The target is a DUF2147 domain-containing protein from Fusobacteriaceae.

Target sequence: MKTILLGMLLLGSVAYAKVEDVLGTWITEKADTGNQIIVEIYQAQNGKYNGRVLELTMPIYTEGEYQGKERMDLQNPNPQLKHRKLVGIDFVSNFDYNEGKDKFENGNIYSPINGKTYHSYMQLQKDGRLLVKGSIDKSGLIGKKQYWTRYKK

Starting nanobody, numbered sequentially along the chain: QVQLVESGGGLVQPGGSLRLSCAASGRIFSDYSMNWVRQPPGKGLEWVSGINDSGKTTTYADSVEGRFTIIRDNDKKMVYLQMTSLKTEDTAVYYCARTIFFSYDKEYEGQGTQVTVSS

The two are predicted to dock like this:
Amino acid sequence: MKTILLGMLLLGSVAYAKVEDVLGTWITEKADTGNQIIVEIYQAQNGKYNGRVLELTMPIYTEGEYQGKERMDLQNPNPQLKHRKLVGIDFVSNFDYNEGKDKFENGNIYSPINGKTYHSYMQLQKDGRLLVKGSIDKSGLIGKKQYWTRYKK
Amino acid sequence: QVQLVESGGGLVQPGGSLRLSCAASGRIFSDYSMNWVRQPPGKGLEWVSGINDSGKTTTYADSVEGRFTIIRDNDKKMVYLQMTSLKTEDTAVYYCARTIFFSYDKEYEGQGTQVTVSS
Repeated sequence: MKTILLGMLLLGSVAYAKVEDVLGTWITEKADTGNQIIVEIYQAQNGKYNGRVLELTMPIYTEGEYQGKERMDLQNPNPQLKHRKLVGIDFVSNFDYNEGKDKFENGNIYSPINGKTYHSYMQLQKDGRLLVKGSIDKSGLIGKKQYWTRYKK
Repeated sequence: QVQLVESGGGLVQPGGSLRLSCAASGRIFSDYSMNWVRQPPGKGLEWVSGINDSGKTTTYADSVEGRFTIIRDNDKKMVYLQMTSLKTEDTAVYYCARTIFFSYDKEYEGQGTQVTVSS
């Protein structure tokens, strides 16, 4: 009697943990330059999932016109947004959770390098990492995937 | 530290052809998609073409599809852009790039190669 209920509770607990586990603070893989982004994934009021930049590991320009200043969104196509700090922007956005596939789909990824928005999906991994794919094309053929890890300051 | 070197640019008349080359160093090449991007005079960077890690899947910007072909050779750590039917609007500095994702700075800074299409 209690043993059967305990077994059902254990199975139910494993099933319930997955969606909310995407929320919180993640760090990207290291780029060859050593650059990383600390991203907070949150659920917006419209029910979609976004990821905002909390920190950059190399937050300051080291050369050029803006040397010594915090990094800005200089390639943004909207002139009023070009001088916003990169810290605080949504880096990934607009994901829908697909429970049948256990994937966060139809999302976007922003490239501050050229000011354009591209396609993305995310998927929680059993080992606790977050797979994130960015791609030029909607089908995900030309792009890059990373495995983000939990970030603790 | 430069890990990508572009070459093969030059001055060509409209309708002409050029083949750009990108030589990569180190172990970063064969695990990644590769891209050509370009910067026309006085404009921002424009994505041109991409190729996946195996070289079997390619995609192109609408403005170059049917005229440009991206090819990779993983053994030689090379990416090529075969350009044909060149137009004046193809005038730009061309760069190869490993990715435009997950970064806020260029991961590779080559000098690029200048393509000038002019009568």

All structures and binding changes reported here are computed predictions, not measurements.

The first variant carries p.Thr58Asn/p.Phe101Asp. Binder Thr58 only grazes target Ile142, whereas Phe101 lies against target Ile109, Tyr118 and Gly134 to Ile136. Following these mutations, the complex shows greatly impaired predicted binding, and no reliable pose emerges. Placing a charge in a largely nonpolar site is the likely cause, although the two mutations are not separated.

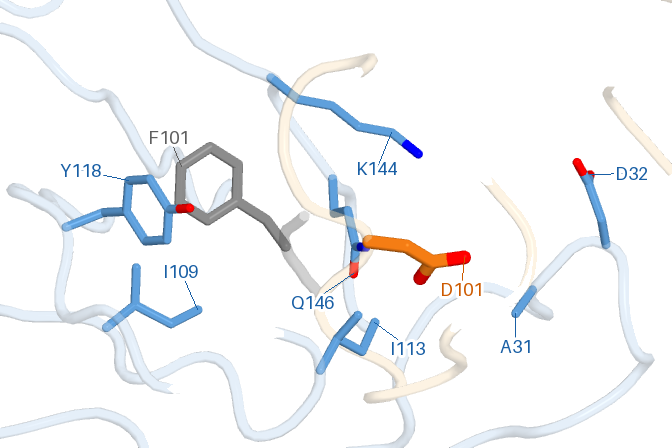
The p.Phe101Asp site, with the old side chain gray, the new one orange and target residues, including Ile109 and Tyr118, blue. These views use one predicted model apiece and draw its polar contacts as dashes; the text follows the consensus of the predictions, so the two can differ.

The mutation p.Tyr104Arg replaces a tyrosine that contacts target Asn35, Ile37, Leu56, Met58, Arg71 and Leu86 and hydrogen-bonds to the target backbone at Gln36, Thr57 and Met58. Modelled affinity comes out far behind that of the incumbent, still the starting design. The binder cannot be placed with confidence, plausibly because arginine suits neither the aliphatic residues nor the positive charge of Arg71.

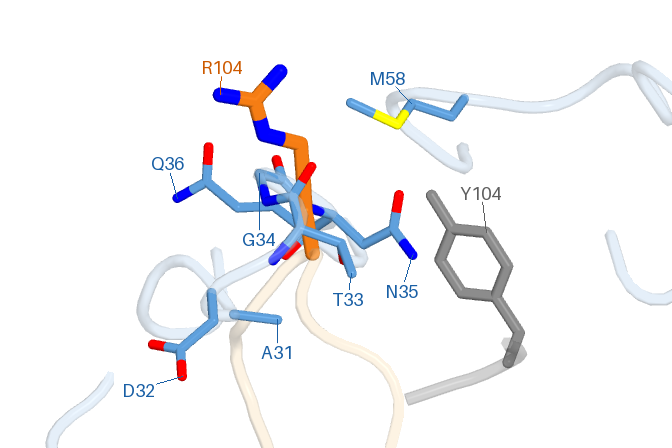
The p.Tyr104Arg variant laid onto the incumbent's pose, near target Asn35, Gln36 and Met58.

The binder is next changed by p.Phe102Trp, at a ring lodged among the target strand residues Phe91, Ile109, Val132, Lys133, Lys144 to Gln146 and Trp148. What follows for predicted binding is impairment. The pose is uncertain, but the indole may be too bulky for this pocket.

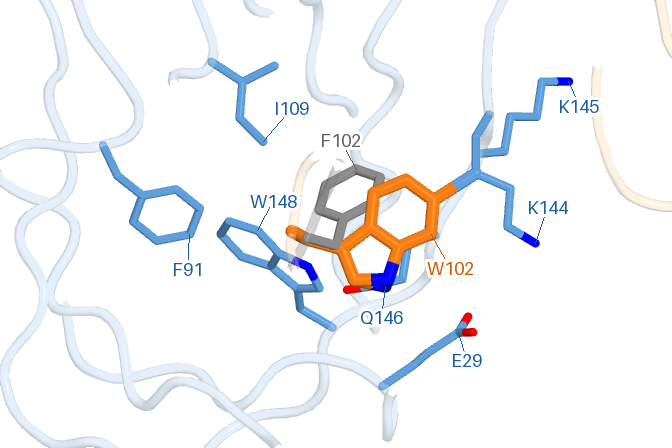
The p.Phe102Trp site with target Phe91, Ile109, Gln146 and Trp148.

In p.Tyr104Ile/p.Lys106Leu, aliphatic side chains replace the tyrosine beside target Ile37 and Leu56 and a lysine that brushes target Thr33 and Ile113. The computed outcome for target engagement is a large loss. No dependable structure results, and either mutation could be responsible.

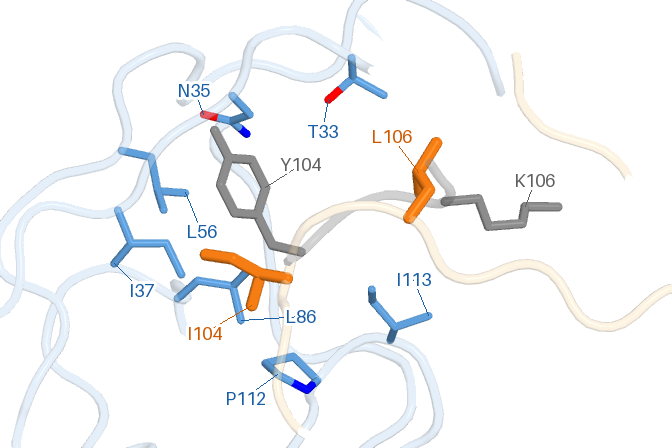
The p.Tyr104Ile/p.Lys106Leu sites with target Thr33, Ile37, Leu56 and Ile113.

The single mutation p.Tyr104Leu removes the same tyrosine, with its nonpolar contacts and its bonds to the target backbone. With leucine, predicted binding comes out about equal to that of the incumbent, which is retained. Leu104 still meets target Ile37, Leu56 and Leu86 but makes no hydrogen bonds, and binder Phe102 loses target Lys133. Well-fitted hydrophobic contact thus appears to supply much of this position's value.

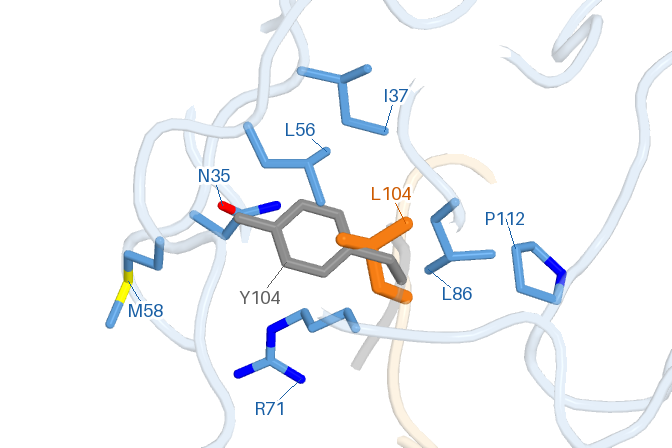
The p.Tyr104Leu site with target Ile37, Leu56, Arg71 and Leu86.

The pair p.Ile28Ser/p.Ser33Pro alters an isoleucine with no persistent target contact and a serine that hydrogen-bonds to the backbone of target Gly143. Following these mutations, the complex shows improved predicted binding, and the variant becomes the incumbent. Ser28 hydrogen-bonds to target Asp32, and Pro33 rests on target Ile142 and Gly143. Nearby, the backbone of binder Asp31 gains a hydrogen bond to target Lys144, Thr99 shifts from target Lys144 to Ile136, and Ile100 moves from target Tyr118 and Ile136 to Ile113. The new polar bonds and the proline's fit against a hydrophobic loop may both help, but neither mutation can be credited alone.

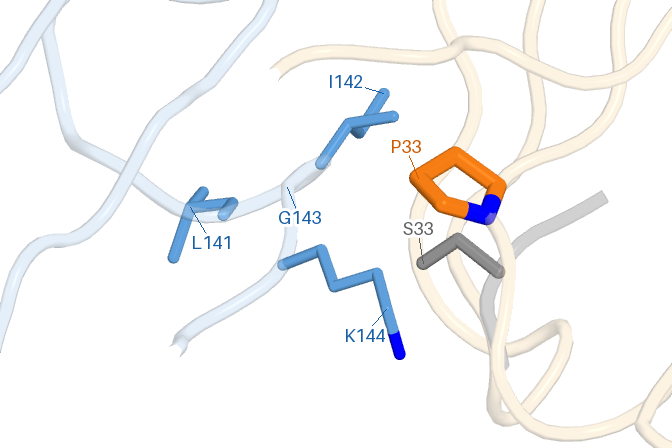
The p.Ser33Pro site with target Leu141, Ile142, Gly143 and Lys144.

On this background, p.Phe102Leu/p.Tyr104Leu replaces two rings, the first against target Ile109, Val132 and Trp148 and the second against target Ile37 and Leu56. The variant's expected affinity falls behind the incumbent's, and its pose is unresolved. Because Leu104 is tolerated in the starting design, suspicion falls mainly on the loss of Phe102.

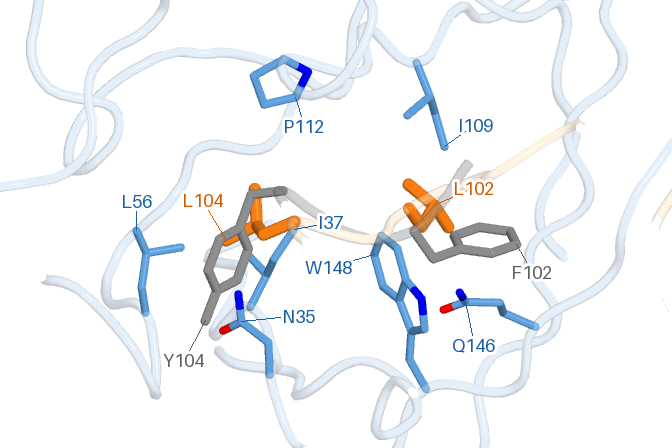
The p.Phe102Leu/p.Tyr104Leu sites with target Ile37, Leu56, Ile109 and Trp148.

The binder is then changed by p.Lys106Pro, at a residue in only marginal contact with target Ile113. The predicted consequence is impaired binding, with no trustworthy pose. So slight a contact hardly explains the result; proline may instead distort the binder loop that presents residues 100 to 105.

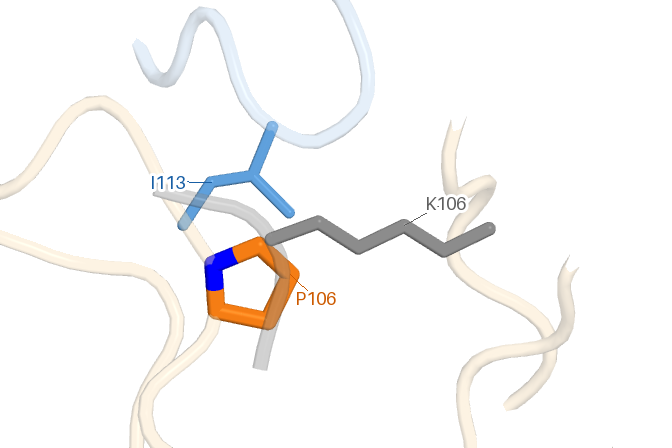
The p.Lys106Pro site with target Ile113.

The combination p.Thr58Pro/p.Phe102Ser affects a threonine at the fringe of target Ile142 and the phenylalanine among target Ile109, Val132 and Trp148. The modelled outcome for engagement is a severe loss, and the binder finds no settled position. Serine probably leaves the hydrophobic pocket unfilled, while proline may also disturb the binder's backbone.

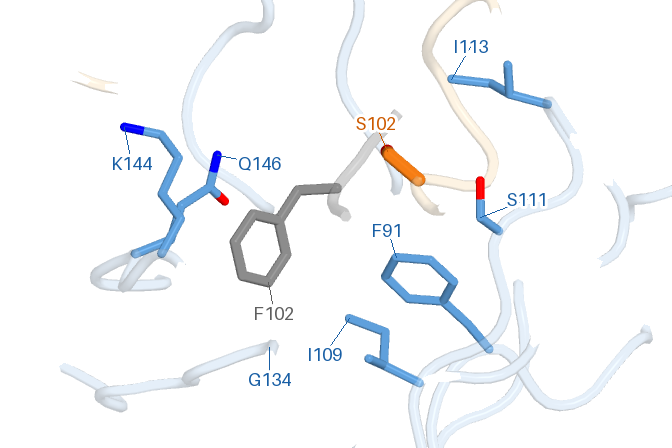
The p.Phe102Ser site, with the variant laid onto the incumbent's pose, near target Phe91, Ile109 and Gln146.

The mutation p.Phe102Ile puts a branched aliphatic residue where the ring touches target Ile109, Val132, Lys144 to Gln146 and Trp148. With it, predicted binding comes out weaker than for the incumbent. Ile102 picks up target Thr28 and Phe91 but gives up Val132, Lys144 and Lys145. Binder Ser28, Pro33 and Thr99 also lose their respective links to target Asp32, Gly143 and Ile136. Isoleucine apparently cannot span the pocket as the flat ring does.

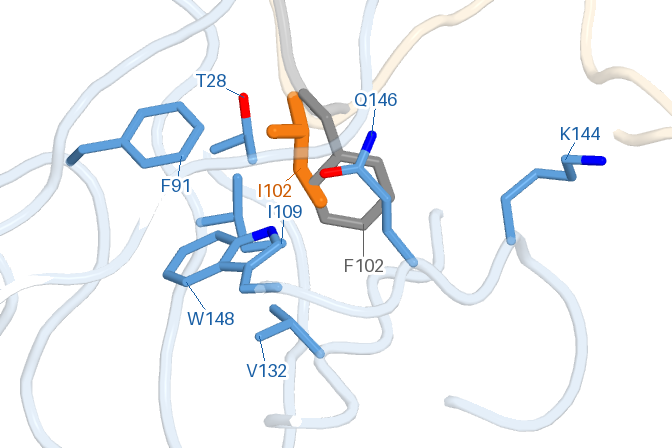
The p.Phe102Ile site with target Thr28, Phe91, Ile109, Val132 and Trp148.

In p.Thr99Asp, a carboxylate replaces a threonine lying against target Tyr118 and Ile136. Following the mutation, the complex shows impaired computed binding. Asp99 forms a salt bridge with target Lys144, but the threonine's contacts disappear, as do those of binder Ser28 with target Asp32 and binder Asp105 with target Thr33. The ion pair seems not to repay these losses and the cost of desolvating a charge.

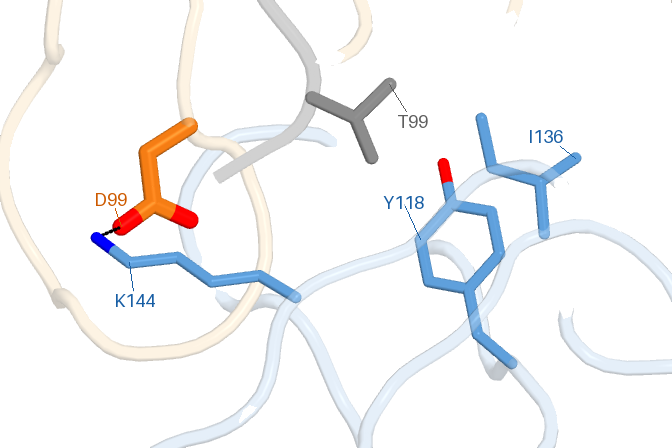
The p.Thr99Asp site with target Tyr118, Ile136 and Lys144.

The mutation p.Phe102Val shortens the side chain that reaches target Ile109, Val132, Lys144 to Gln146 and Trp148. Its predicted affinity, set against the incumbent's, comes out behind. Val102 touches only target Phe91, Gln146 and Trp148, with a backbone hydrogen bond to Gln146. Binder Phe101 spreads onto target Val132, Lys133 and Gln146, while binder Ser28, Pro33 and Asn52 shed contacts. This suggests that the interface rearranges around an underfilled pocket without fully compensating.

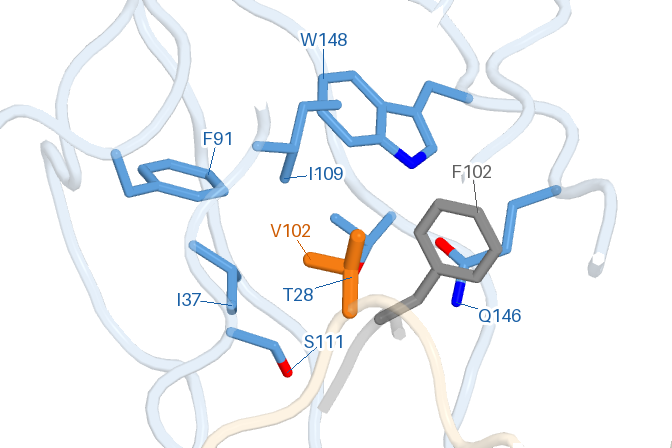
The p.Phe102Val site with target Phe91, Ile109, Gln146 and Trp148.

The binder is changed by p.Thr57Tyr, where threonine meets the target loop residues Leu141 and Ile142. What follows is a large predicted enhancement of binding, and this variant becomes the incumbent. Tyr57 lies against Leu141 alone. Its broad ring may cover that leucine more fully, but the contacts do not by themselves account for the size of the gain.

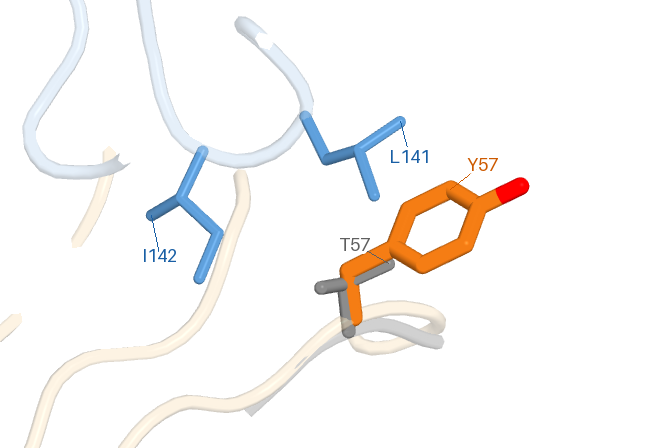
The p.Thr57Tyr site with target Leu141 and Ile142.

The mutation p.Phe101Tyr adds a hydroxyl to a ring now surrounded by target Ile109, Tyr118, Gly134, Ser135, Gly143 and Lys144. The predicted outcome for engagement is a large loss. Tyr101 keeps all these neighbors and adds hydrogen bonds to the target backbone at Ile136 and Ile142, so the contacts leave the result unexplained. Burying the hydroxyl in a tight site may cost more than those bonds return.

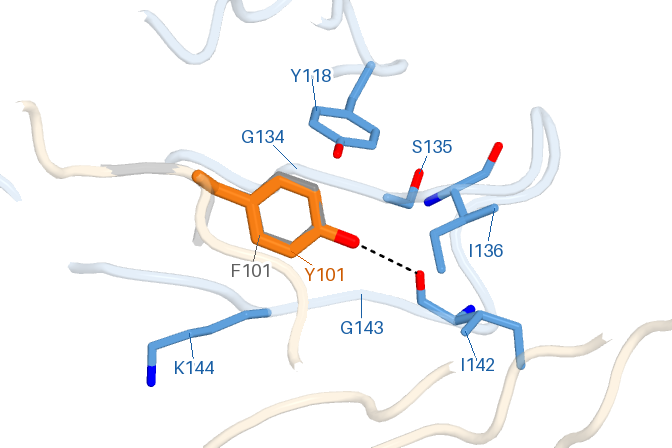
The p.Phe101Tyr site with target Tyr118, Gly134, Ile136 and Ile142.

The pair p.Asn35Ser/p.Tyr104Phe changes a binder asparagine that skims target Ile136 and the tyrosine that hydrogen-bonds to target Thr57 and Met58. With both, modelled binding comes out weaker than for the incumbent. Ser35 remains peripheral. Phe104 lacks the tyrosine's bonds and sits among target Ile37, Val53, Leu56, Leu86, Phe91 and Pro112, with its backbone bonded to target Arg71. Binder Phe101 gains target Ile136, but Ser28, Pro33 and Ile100 lose their respective links to target Asp32, Ile142 and Ser111. Since leucine is tolerated without a hydroxyl, repositioning of the ring may matter more than the missing bonds, although an effect of Ser35 cannot be excluded.

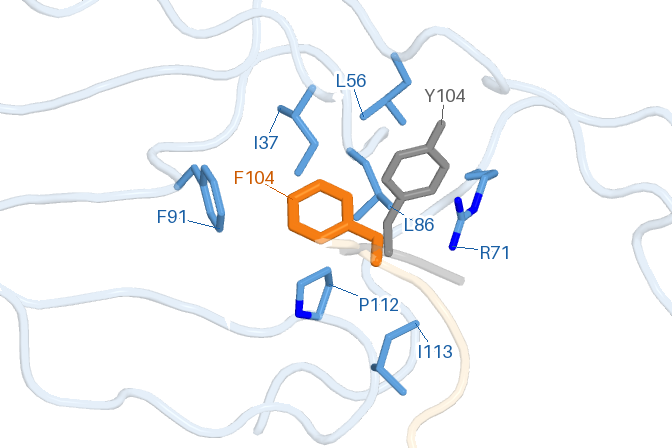
The p.Tyr104Phe site with target Ile37, Leu56, Arg71, Phe91 and Pro112.

The best design overall carries p.Ile28Ser/p.Ser33Pro/p.Thr57Tyr and is predicted to bind far better than the starting nanobody. Its sequence is: QVQLVESGGGLVQPGGSLRLSCAASGRSFSDYPMNWVRQPPGKGLEWVSGINDSGKYTTYADSVEGRFTIIRDNDKKMVYLQMTSLKTEDTAVYYCARTIFFSYDKEYEGQGTQVTVSS

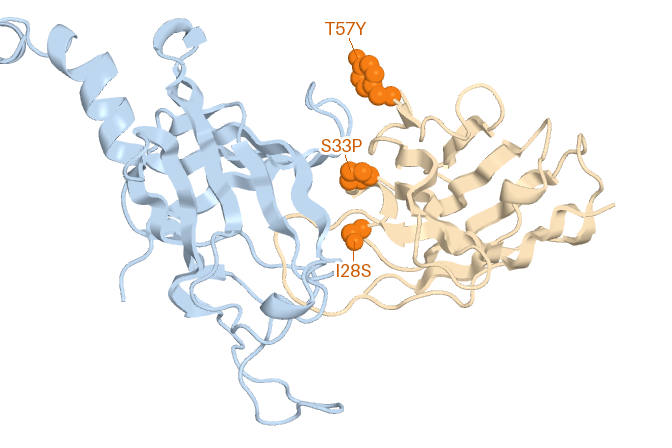
The final complex, with the target pale blue, the binder pale orange and side chains that differ from the start as orange spheres.

For this target, the predictions favor a hydrophobic core built on binder positions 101, 102 and 104. Phenylalanine suits position 101, against target Ile109, Tyr118 and Gly134, where even an added hydroxyl is costly. It also suits position 102, in the pocket lined by target Val132 and Trp148, ahead of both larger and smaller side chains. Position 104 needs a good fit to target Ile37, Leu56 and Leu86, which tyrosine provides and leucine about matches in the starting design.

Around this core, the predictions favor binder Tyr57 against target Leu141, and Ser28 together with Pro33, facing target Asp32 and Ile142 respectively. The best design also retains salt bridges from binder Arg98 to target Asp32 and from binder Asp105 to target Arg71, although no variant tests them. The predictions disfavor aspartate at 99, arginine at 104, proline at 106 and, on evidence from paired mutations only, aspartate at 101 and serine at 102. They also caution against adding a hydrogen bond or salt bridge where a side chain already fits a nonpolar surface.